User: The target is orotidine 5'-phosphate decarboxylase from the Microgenomates group: MSERLLYVALDLNEQGKNLSLAEQLAEVGGQFGYKINADHYSLWGLPYVQELQRHRRPIFVDLKLNNGPRTMTRILAPLAETGVNHSNVWALAERLITPTVEALRQIEGSQLKVLGVTVTSRFDEEYCQRHFGRSLDATVKHFTEVALDVGCDGVILPGTCLSAIRDIETVKLVSGVRPLGLVGDSAQQREVITPQEAIANGANILVCGSPIYKSANPVVALETILSQMAVN

The starting design is a 74-residue minibinder: SKEQDALYEQLHKAFQEAIENIYQTHKKSGGKLSKEELMARMVAAVKKFLELLEKAKNGELTSDDIAAFASLNQ

A model of the two together, with the target as the first chain:
């Protein structure tokens, strides 16, 4: 059984509010860390990352890069040097990923893992048929295989697509997780999977944002999600 | 059925209250309830909730089930 990790998406609009949220959550027991969206990294940079690192929790800088190796290496190397735990590239960058992963592995003491993005939650069946000539599940499987072949440390996929790669052994980070019994527990949302279902279907890492930061009590929300991940 | 839908909503309310009560017990304990014990209590509540959700899915949930659940998590 792989270790389970939750990334809390700090998606509030102001740096101070995200820092305050992270501090509020820092002492909660369990395996969780913080996710920084690309726009916040662009705006606030490494000083913001370093402020969050004071809590001694894992950090995921969610960049979804799709560039040449020089550019991706120059962007990711400072994250590796600072001690960030996860970042990501689009798997469709394909062979351009390999030199970057190799370069990052030469950085002494780095714990950075580079995950390959297969699709995002906005890639529906029609989109995948039109652009890739594949079903959604087949697209996720294809890009999972590409990501692993080129040297990614795991993949990112929608939780509802976990079955498509059930038999592929790798780190699986899923988004679109909707906890049971919290505000926003609505059948109307697409890409819905519970934390327990995601773990049961082979996810290692989950991302959850608004069910936590929009909650009247974010600490209780976080504890609820962690407990739903632990029931298996 | 309308009866099962009502019980489903009552179950969700009971779960939310159980989680809140477990949290408040920890907060009021002044640190006597460890983080591990807090997590264990929440996990136990989640496990029971999932069992009752399965009963609801099969049309077997009763008000006695919900009352028993609420009593365990006071």
């Amino acid at each position: 059984m792989s270790e389970r990790l939750l990334y809390v998406a700090l998606d509030l609009n102001e740096q101070g509010k995200n820092l305050s949220l992270a501090e509020q959550l820092a002492e909660v027991g369990g395996q969780f860390g913080y996710k920084i969206n690309a726009d916040h990294y662009s705006l606030w940079g490494l000083p913001y990352v370093q402020e969050l690192q004071r809590h001694r929790r894992p950090i995921f800088v969610d960049l979804k890069l799709n560039n040449g190796p020089r550019t991706m290496t120059r962007i990711l190397a400072p994250l590796a040097e600072t001690g960030v735990n996860h970042s990501n590239v689009w798997a469709l960058a394909e062979r351009l990923i390999t030199p970057t992963v190799e370069a990052l592995r030469q950085i002494e003491g780095s714990q950075l893992k580079v995950l390959g993005v297969t699709v995002t939650s906005r890639f529906d069946e029609e989109y995948c048929q039109r652009h890739f000539g594949r079903s959604l599940d087949a697209t996720v499987k294809h890009f999972t295989e590409v990501a692993l072949d080129v040297g990614c440390d795991g993949v990112i996929l929608p939780g509802t697509c976990l079955s498509a790669i059930r038999d592929i052994e790798t780190v699986k980070l899923v988004s679109g997780v909707r906890p049971l019994g919290l505000v926003g527990d609505s059948a109307q949302q697409r890409e819905v999977i519970t934390p327990q279902e995601a773990i049961a279907n082979g996810a290692n890492i989950l991302v959850c944002g608004s069910p936590i930061y929009k909650s009247a009590n974010p600490v209780v929300a976080l504890e609820t999600i962690l407990s739903q991940m632990a029931v298996n | 059925s309308k009866e099962q839908d009502a019980l489903y909503e009552q179950l969700h309310k009971a779960f939310q209250e159980a989680i809140e009560n477990i949290y408040q017990t920890h907060k009021k304990s002044g640190g006597k309830l460890s983080k591990e014990e807090l997590m264990a209590r929440m996990v136990a509540a989640v496990k029971k909730f999932l069992e009752l959700l399965e009963k609801a899915k099969n049309g077997e949930l009763t008000s006695d089930d919900i009352a028993a659940f609420a009593s365990l998590n006071q």

Where do they meet?

Advisor: The binder's first two helices lie against a helical stretch of the target from Val219 to Val231. Nearby are the target's Gln196 and loops carrying Glu27, Gly29, Leu180 and Gly181. All structures and binding effects here are computed, not measured. Each mutant changes the binder and is compared with the incumbent, the best design so far.

User: Binder Met39, in helix 2, packs against the target's Leu226 and Ser227. What does M39V do?

Advisor: It is predicted to be very damaging, and no reliable pose emerges. Short, branched valine probably cannot reach as far as methionine.

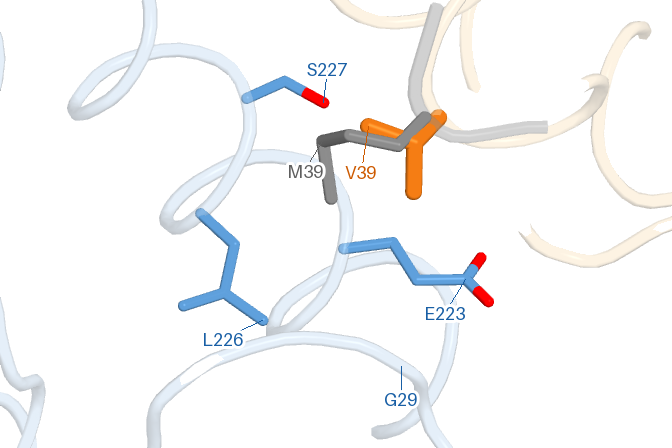
M39V near target Leu226 and Ser227, with the old side chain gray, the new one orange and target residues blue. Here and below, any dashes link polar atoms that lie close in one sampled model; the discussion ignores those that don't recur across predictions.

User: And V43L, a turn along, where valine touches the target's Ser227 and Val231?

Advisor: That mutant ranks far lower, with no dependable placement. Leucine may be too long for such close helix packing.

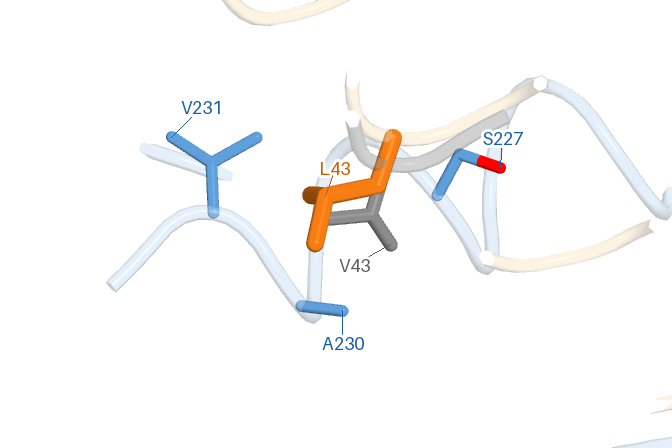
V43L near target Ser227, Ala230 and Val231.

User: What about E20D/Y23R in helix 1? Glu20 grazes the target's Val220, and Tyr23 rests on Val219 and Val220.

Advisor: The predicted effect is negative. Asp20 has no lasting contact, and Arg23 trades the valines for packing and a salt bridge with the target's Glu223. That may be a poor exchange, though the two changes cannot be separated.

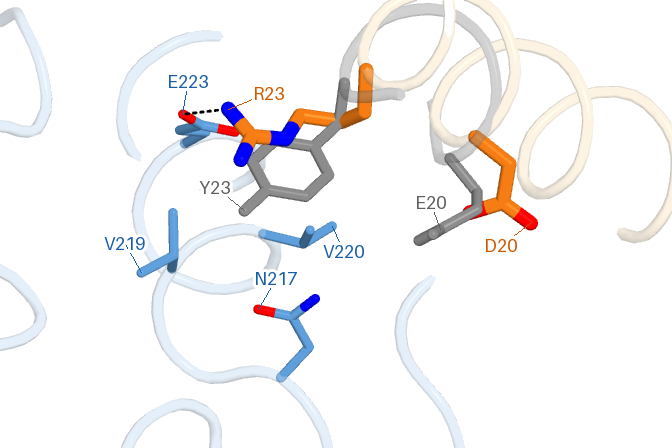
E20D/Y23R near target Val219, Val220 and Glu223.

User: Does Y23M, replacing that same ring on the two valines, differ?

Advisor: It is predicted to impair binding severely. Met23 touches the target's Val220 and Glu223 but misses Val219. Binder Lys35 also loses its salt bridge to target Glu27, and binder Val43 its contact with Val231. A flexible chain seems a poor substitute for the ring.

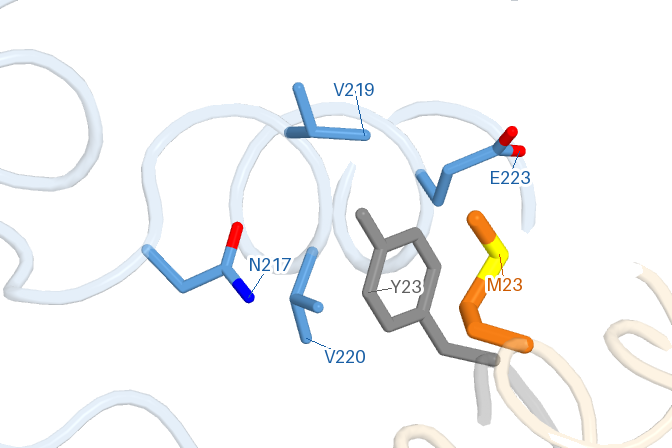
Y23M near target Val219, Val220 and Glu223.

User: Binder Phe15 lies on the target's Gly181 and Thr224, and Phe49 on Leu180. How does F15M/F49M fare?

Advisor: It ranks much lower, and its pose is uncertain. Flat rings may cover this loop better than methionines, but either change could be responsible.

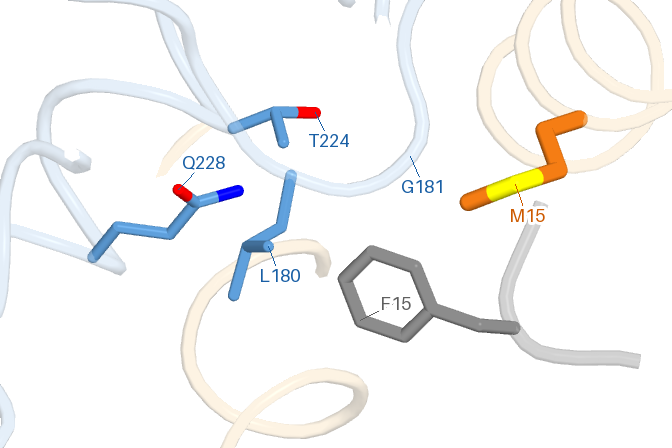
F15M, overlaid on the incumbent's pose, near target Gly181 and Thr224.

User: What of L53F, where helix 2's leucine only brushes the target's Leu180?

Advisor: This is predicted to impair binding. Phe53 does pack against Leu180, while binder His12 gains packing and a backbone hydrogen bond at target Leu182, and binder Ile19 reaches Val220. These gains leave the drop unexplained.

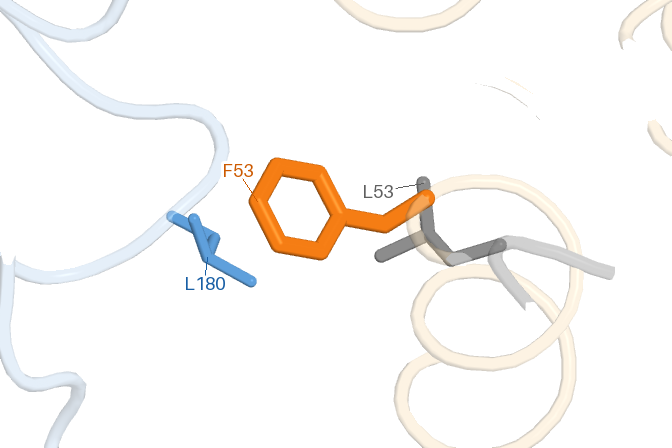
L53F beside target Leu180.

User: Y23F removes just the hydroxyl from the tyrosine on target Val219 and Val220. What happens?

Advisor: The predicted effect is strongly negative. Phe23 keeps only Val220, and binder Val43 loses target Val231. Every replacement tried here loses Val219, so tyrosine's full length may help seat the binder.

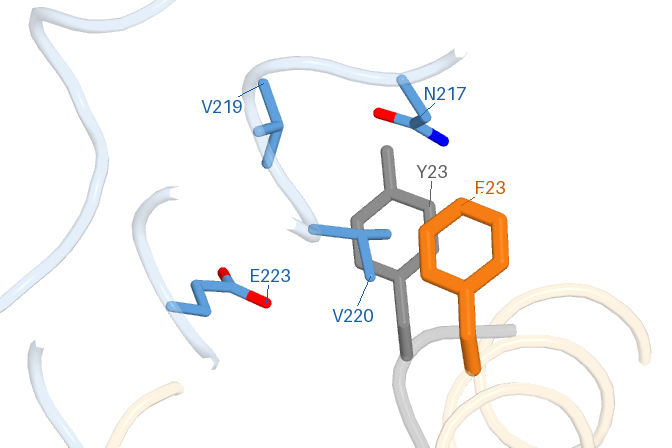
Y23F near target Val219 and Val220.

User: And M39R, at the methionine on target Leu226 and Ser227?

Advisor: It is predicted to be advantageous and becomes the incumbent. Arg39 keeps both contacts, adding a salt bridge to the target's Glu223 and a hydrogen bond to its Gly29 backbone. Arginine probably suits because its long stem packs while its charged tip finds polar partners. Elsewhere, binder Ile19 gains target Val220 and Thr224, and binder Leu38 replaces Met42 against Glu223.

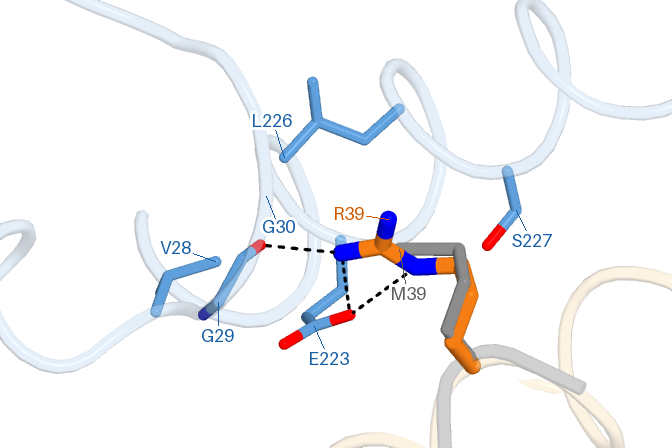
M39R near target Gly29, Glu223, Leu226 and Ser227.

User: How about F15N/K47W? Phe15 covers the target's Gly181 and Thr224, and Lys47 leans on Val231.

Advisor: The pair is predicted to be highly damaging, leaving no trustworthy pose. Asparagine gives up nonpolar surface and tryptophan may crowd its neighbors, but neither is tested alone.

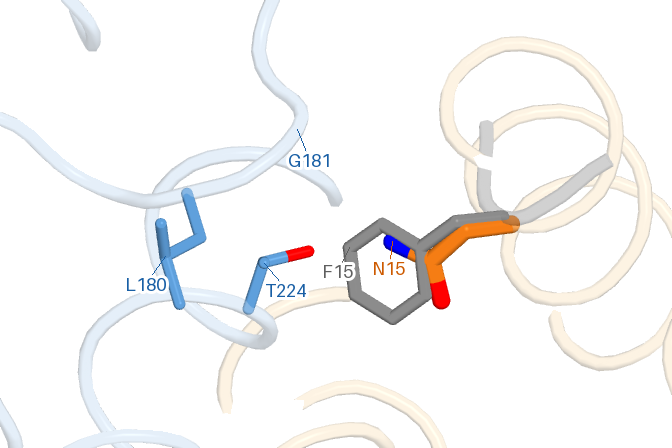
F15N, overlaid on the incumbent's pose, near target Leu180, Gly181 and Thr224.

User: In the incumbent, Leu50 touches the target's Leu180 and Val231, while Ser71 in helix 3 has no stable target contact. What does L50I/S71A do?

Advisor: It ranks higher, so both changes are carried forward. Ile50 packs against Leu180, and Ala71 stays off the target. The contacts offer no clear explanation. Isoleucine might fit better, or alanine might stabilize its helix.

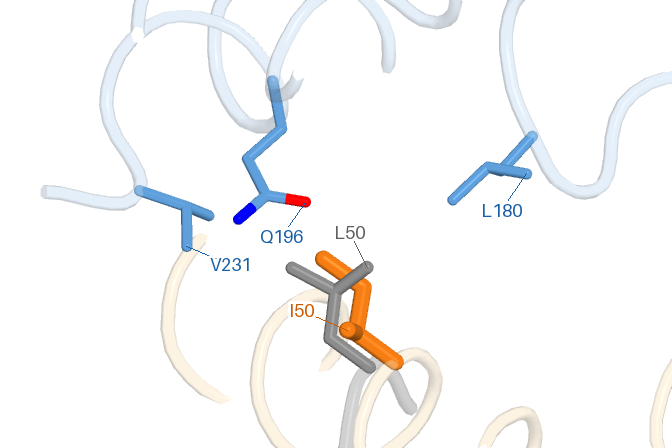
L50I near target Leu180, Gln196 and Val231.

User: What about R39M/V46F? Arg39 engages the target's Gly29, Glu223, Leu226 and Ser227, and Val46 sits against Gln228 and Val231.

Advisor: Binding is predicted to be greatly impaired. Met39 keeps the packing but none of the polar bonds, and binder Ile19 and Leu38 lose their contacts. Phe46 adds the target's Leu180 and Gln196, yet its bulk may wedge the helices apart. This mutant alone cannot apportion the loss.

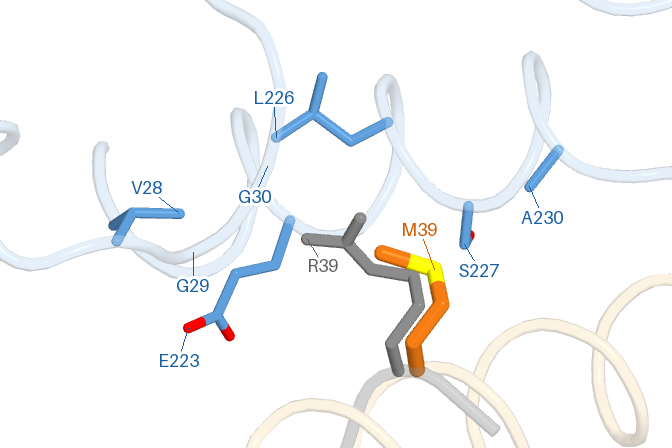
R39M near target Gly29, Glu223, Leu226 and Ser227.

User: Binder Gln16 hydrogen-bonds to the target's Gly181 backbone, and Met42 skims Glu223 and Ser227. How does Q16Y/M42I rank?

Advisor: Far lower, with no convincing docked arrangement. Losing glutamine's hydrogen bond is a plausible cause, though branched isoleucine could also fit badly.

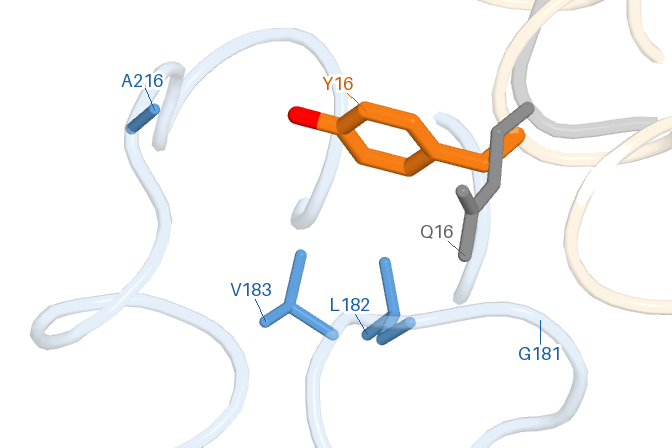
Q16Y near target Gly181, Leu182 and Val183.

User: And R39M alone, replacing the arginine that bonds to target Gly29, Glu223 and Ser227?

Advisor: It is predicted to be damaging, though less so than with V46F, suggesting that Phe46 carries its own cost. Met39 still packs on the target's Leu226 and Ser227, but the polar bonds go, as do binder Ile19's contacts. This supports a role for arginine's tip.

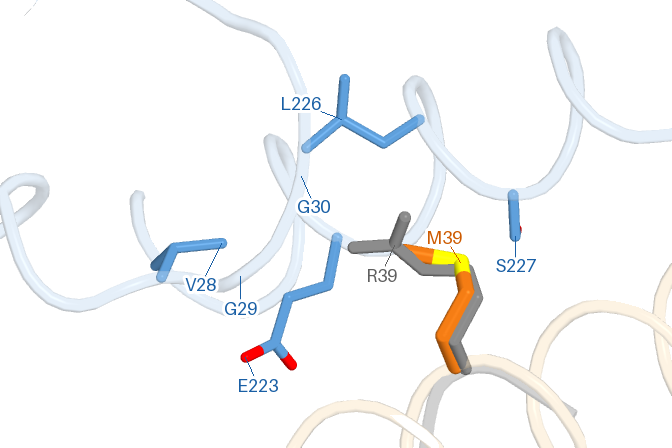
R39M near target Gly29, Glu223, Leu226 and Ser227.

User: What does F15D/E20L do? Phe15 lies on target Gly181 and Thr224, and Glu20 lightly touches Asn217 and Val220.

Advisor: The mutant ranks far below the incumbent and has no reliable pose. Burying aspartate's charge is probably costly. All three mutants lacking Phe15 fall sharply, although each carries a second change.

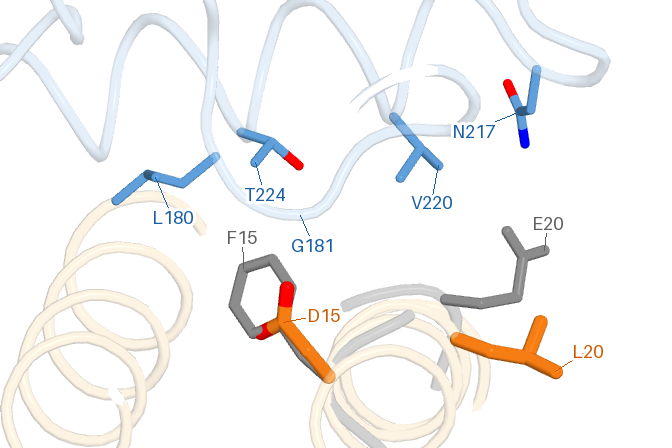
F15D/E20L, overlaid on the incumbent's pose, near target Gly181, Asn217, Val220 and Thr224.

User: Helix 1's Ile19 packs against the target's Val220 and Thr224. What about I19M?

Advisor: It is predicted to improve binding and is kept. Met19 touches only Thr224. Binder Arg39 gains a hydrogen bond to the target's Glu223 backbone, while binder Leu38 loses contact with that residue. Unbranched methionine may let the helices settle more favorably.

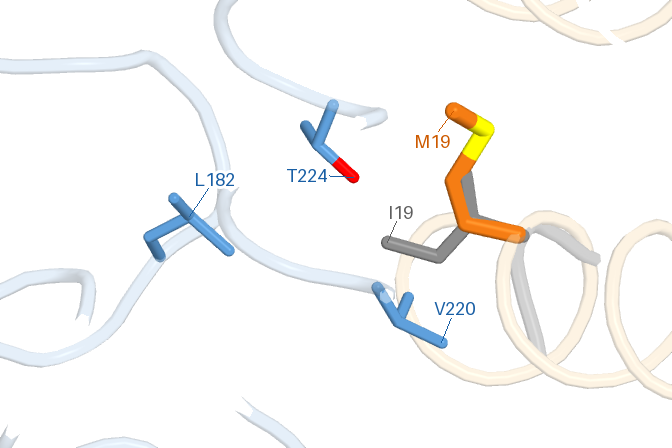
I19M near target Leu182, Val220 and Thr224.

User: And I66V, where helix 3's isoleucine has no persistent target contact?

Advisor: It is predicted to be tolerated, ranking about level, and the incumbent stays. Val66 is also off the interface, so one methyl group probably matters little.

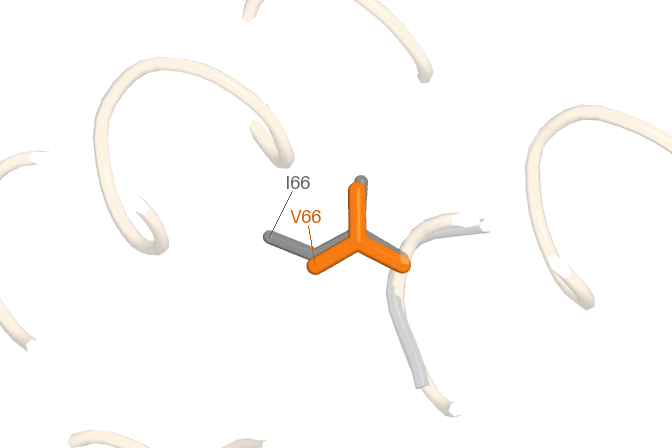
I66V, with no target residue close enough to be drawn.

User: Which design is best overall?

Advisor: The one carrying I19M/M39R/L50I/S71A, which ranks far above the start and has a confidently predicted interface: SKEQDALYEQLHKAFQEAMENIYQTHKKSGGKLSKEELRARMVAAVKKFIELLEKAKNGELTSDDIAAFAALNQ

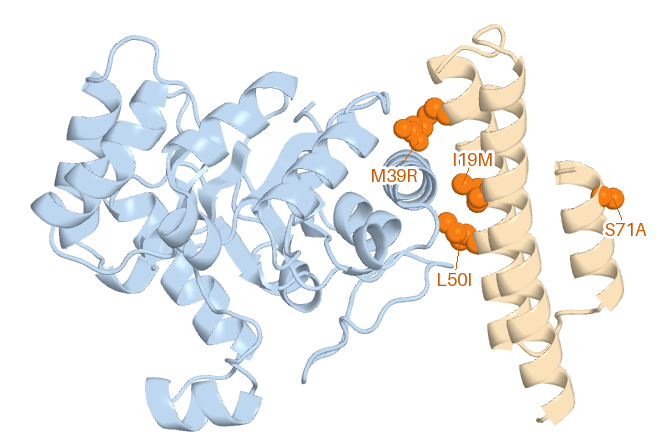
The final complex, with the target pale blue, the binder pale orange and side chains that differ from the start as orange spheres.

User: What does this target want from a binder?

Advisor: The predictions favor a mostly nonpolar face with well-placed polar anchors. At binder position 39 they favor arginine, which packs on the target's Leu226 and Ser227 while bonding to Gly29, Glu223 and Ser227. They also favor binder Tyr23 over target Val219 and Val220, Met19 against Thr224, and compact valines at 43 and 46 beside Val231.

With less certainty, since the evidence comes from paired changes, they favor binder Phe15, Phe49 and Ile50 around the target's Leu180 and Gly181, and binder Gln16 bonding to that loop's backbone.

They disfavor a short side chain at binder position 39, replacing Tyr23 even with phenylalanine, added bulk at 43, 53 and probably 46, and probably polar residues at 15. More contacts alone do not mean better predicted binding.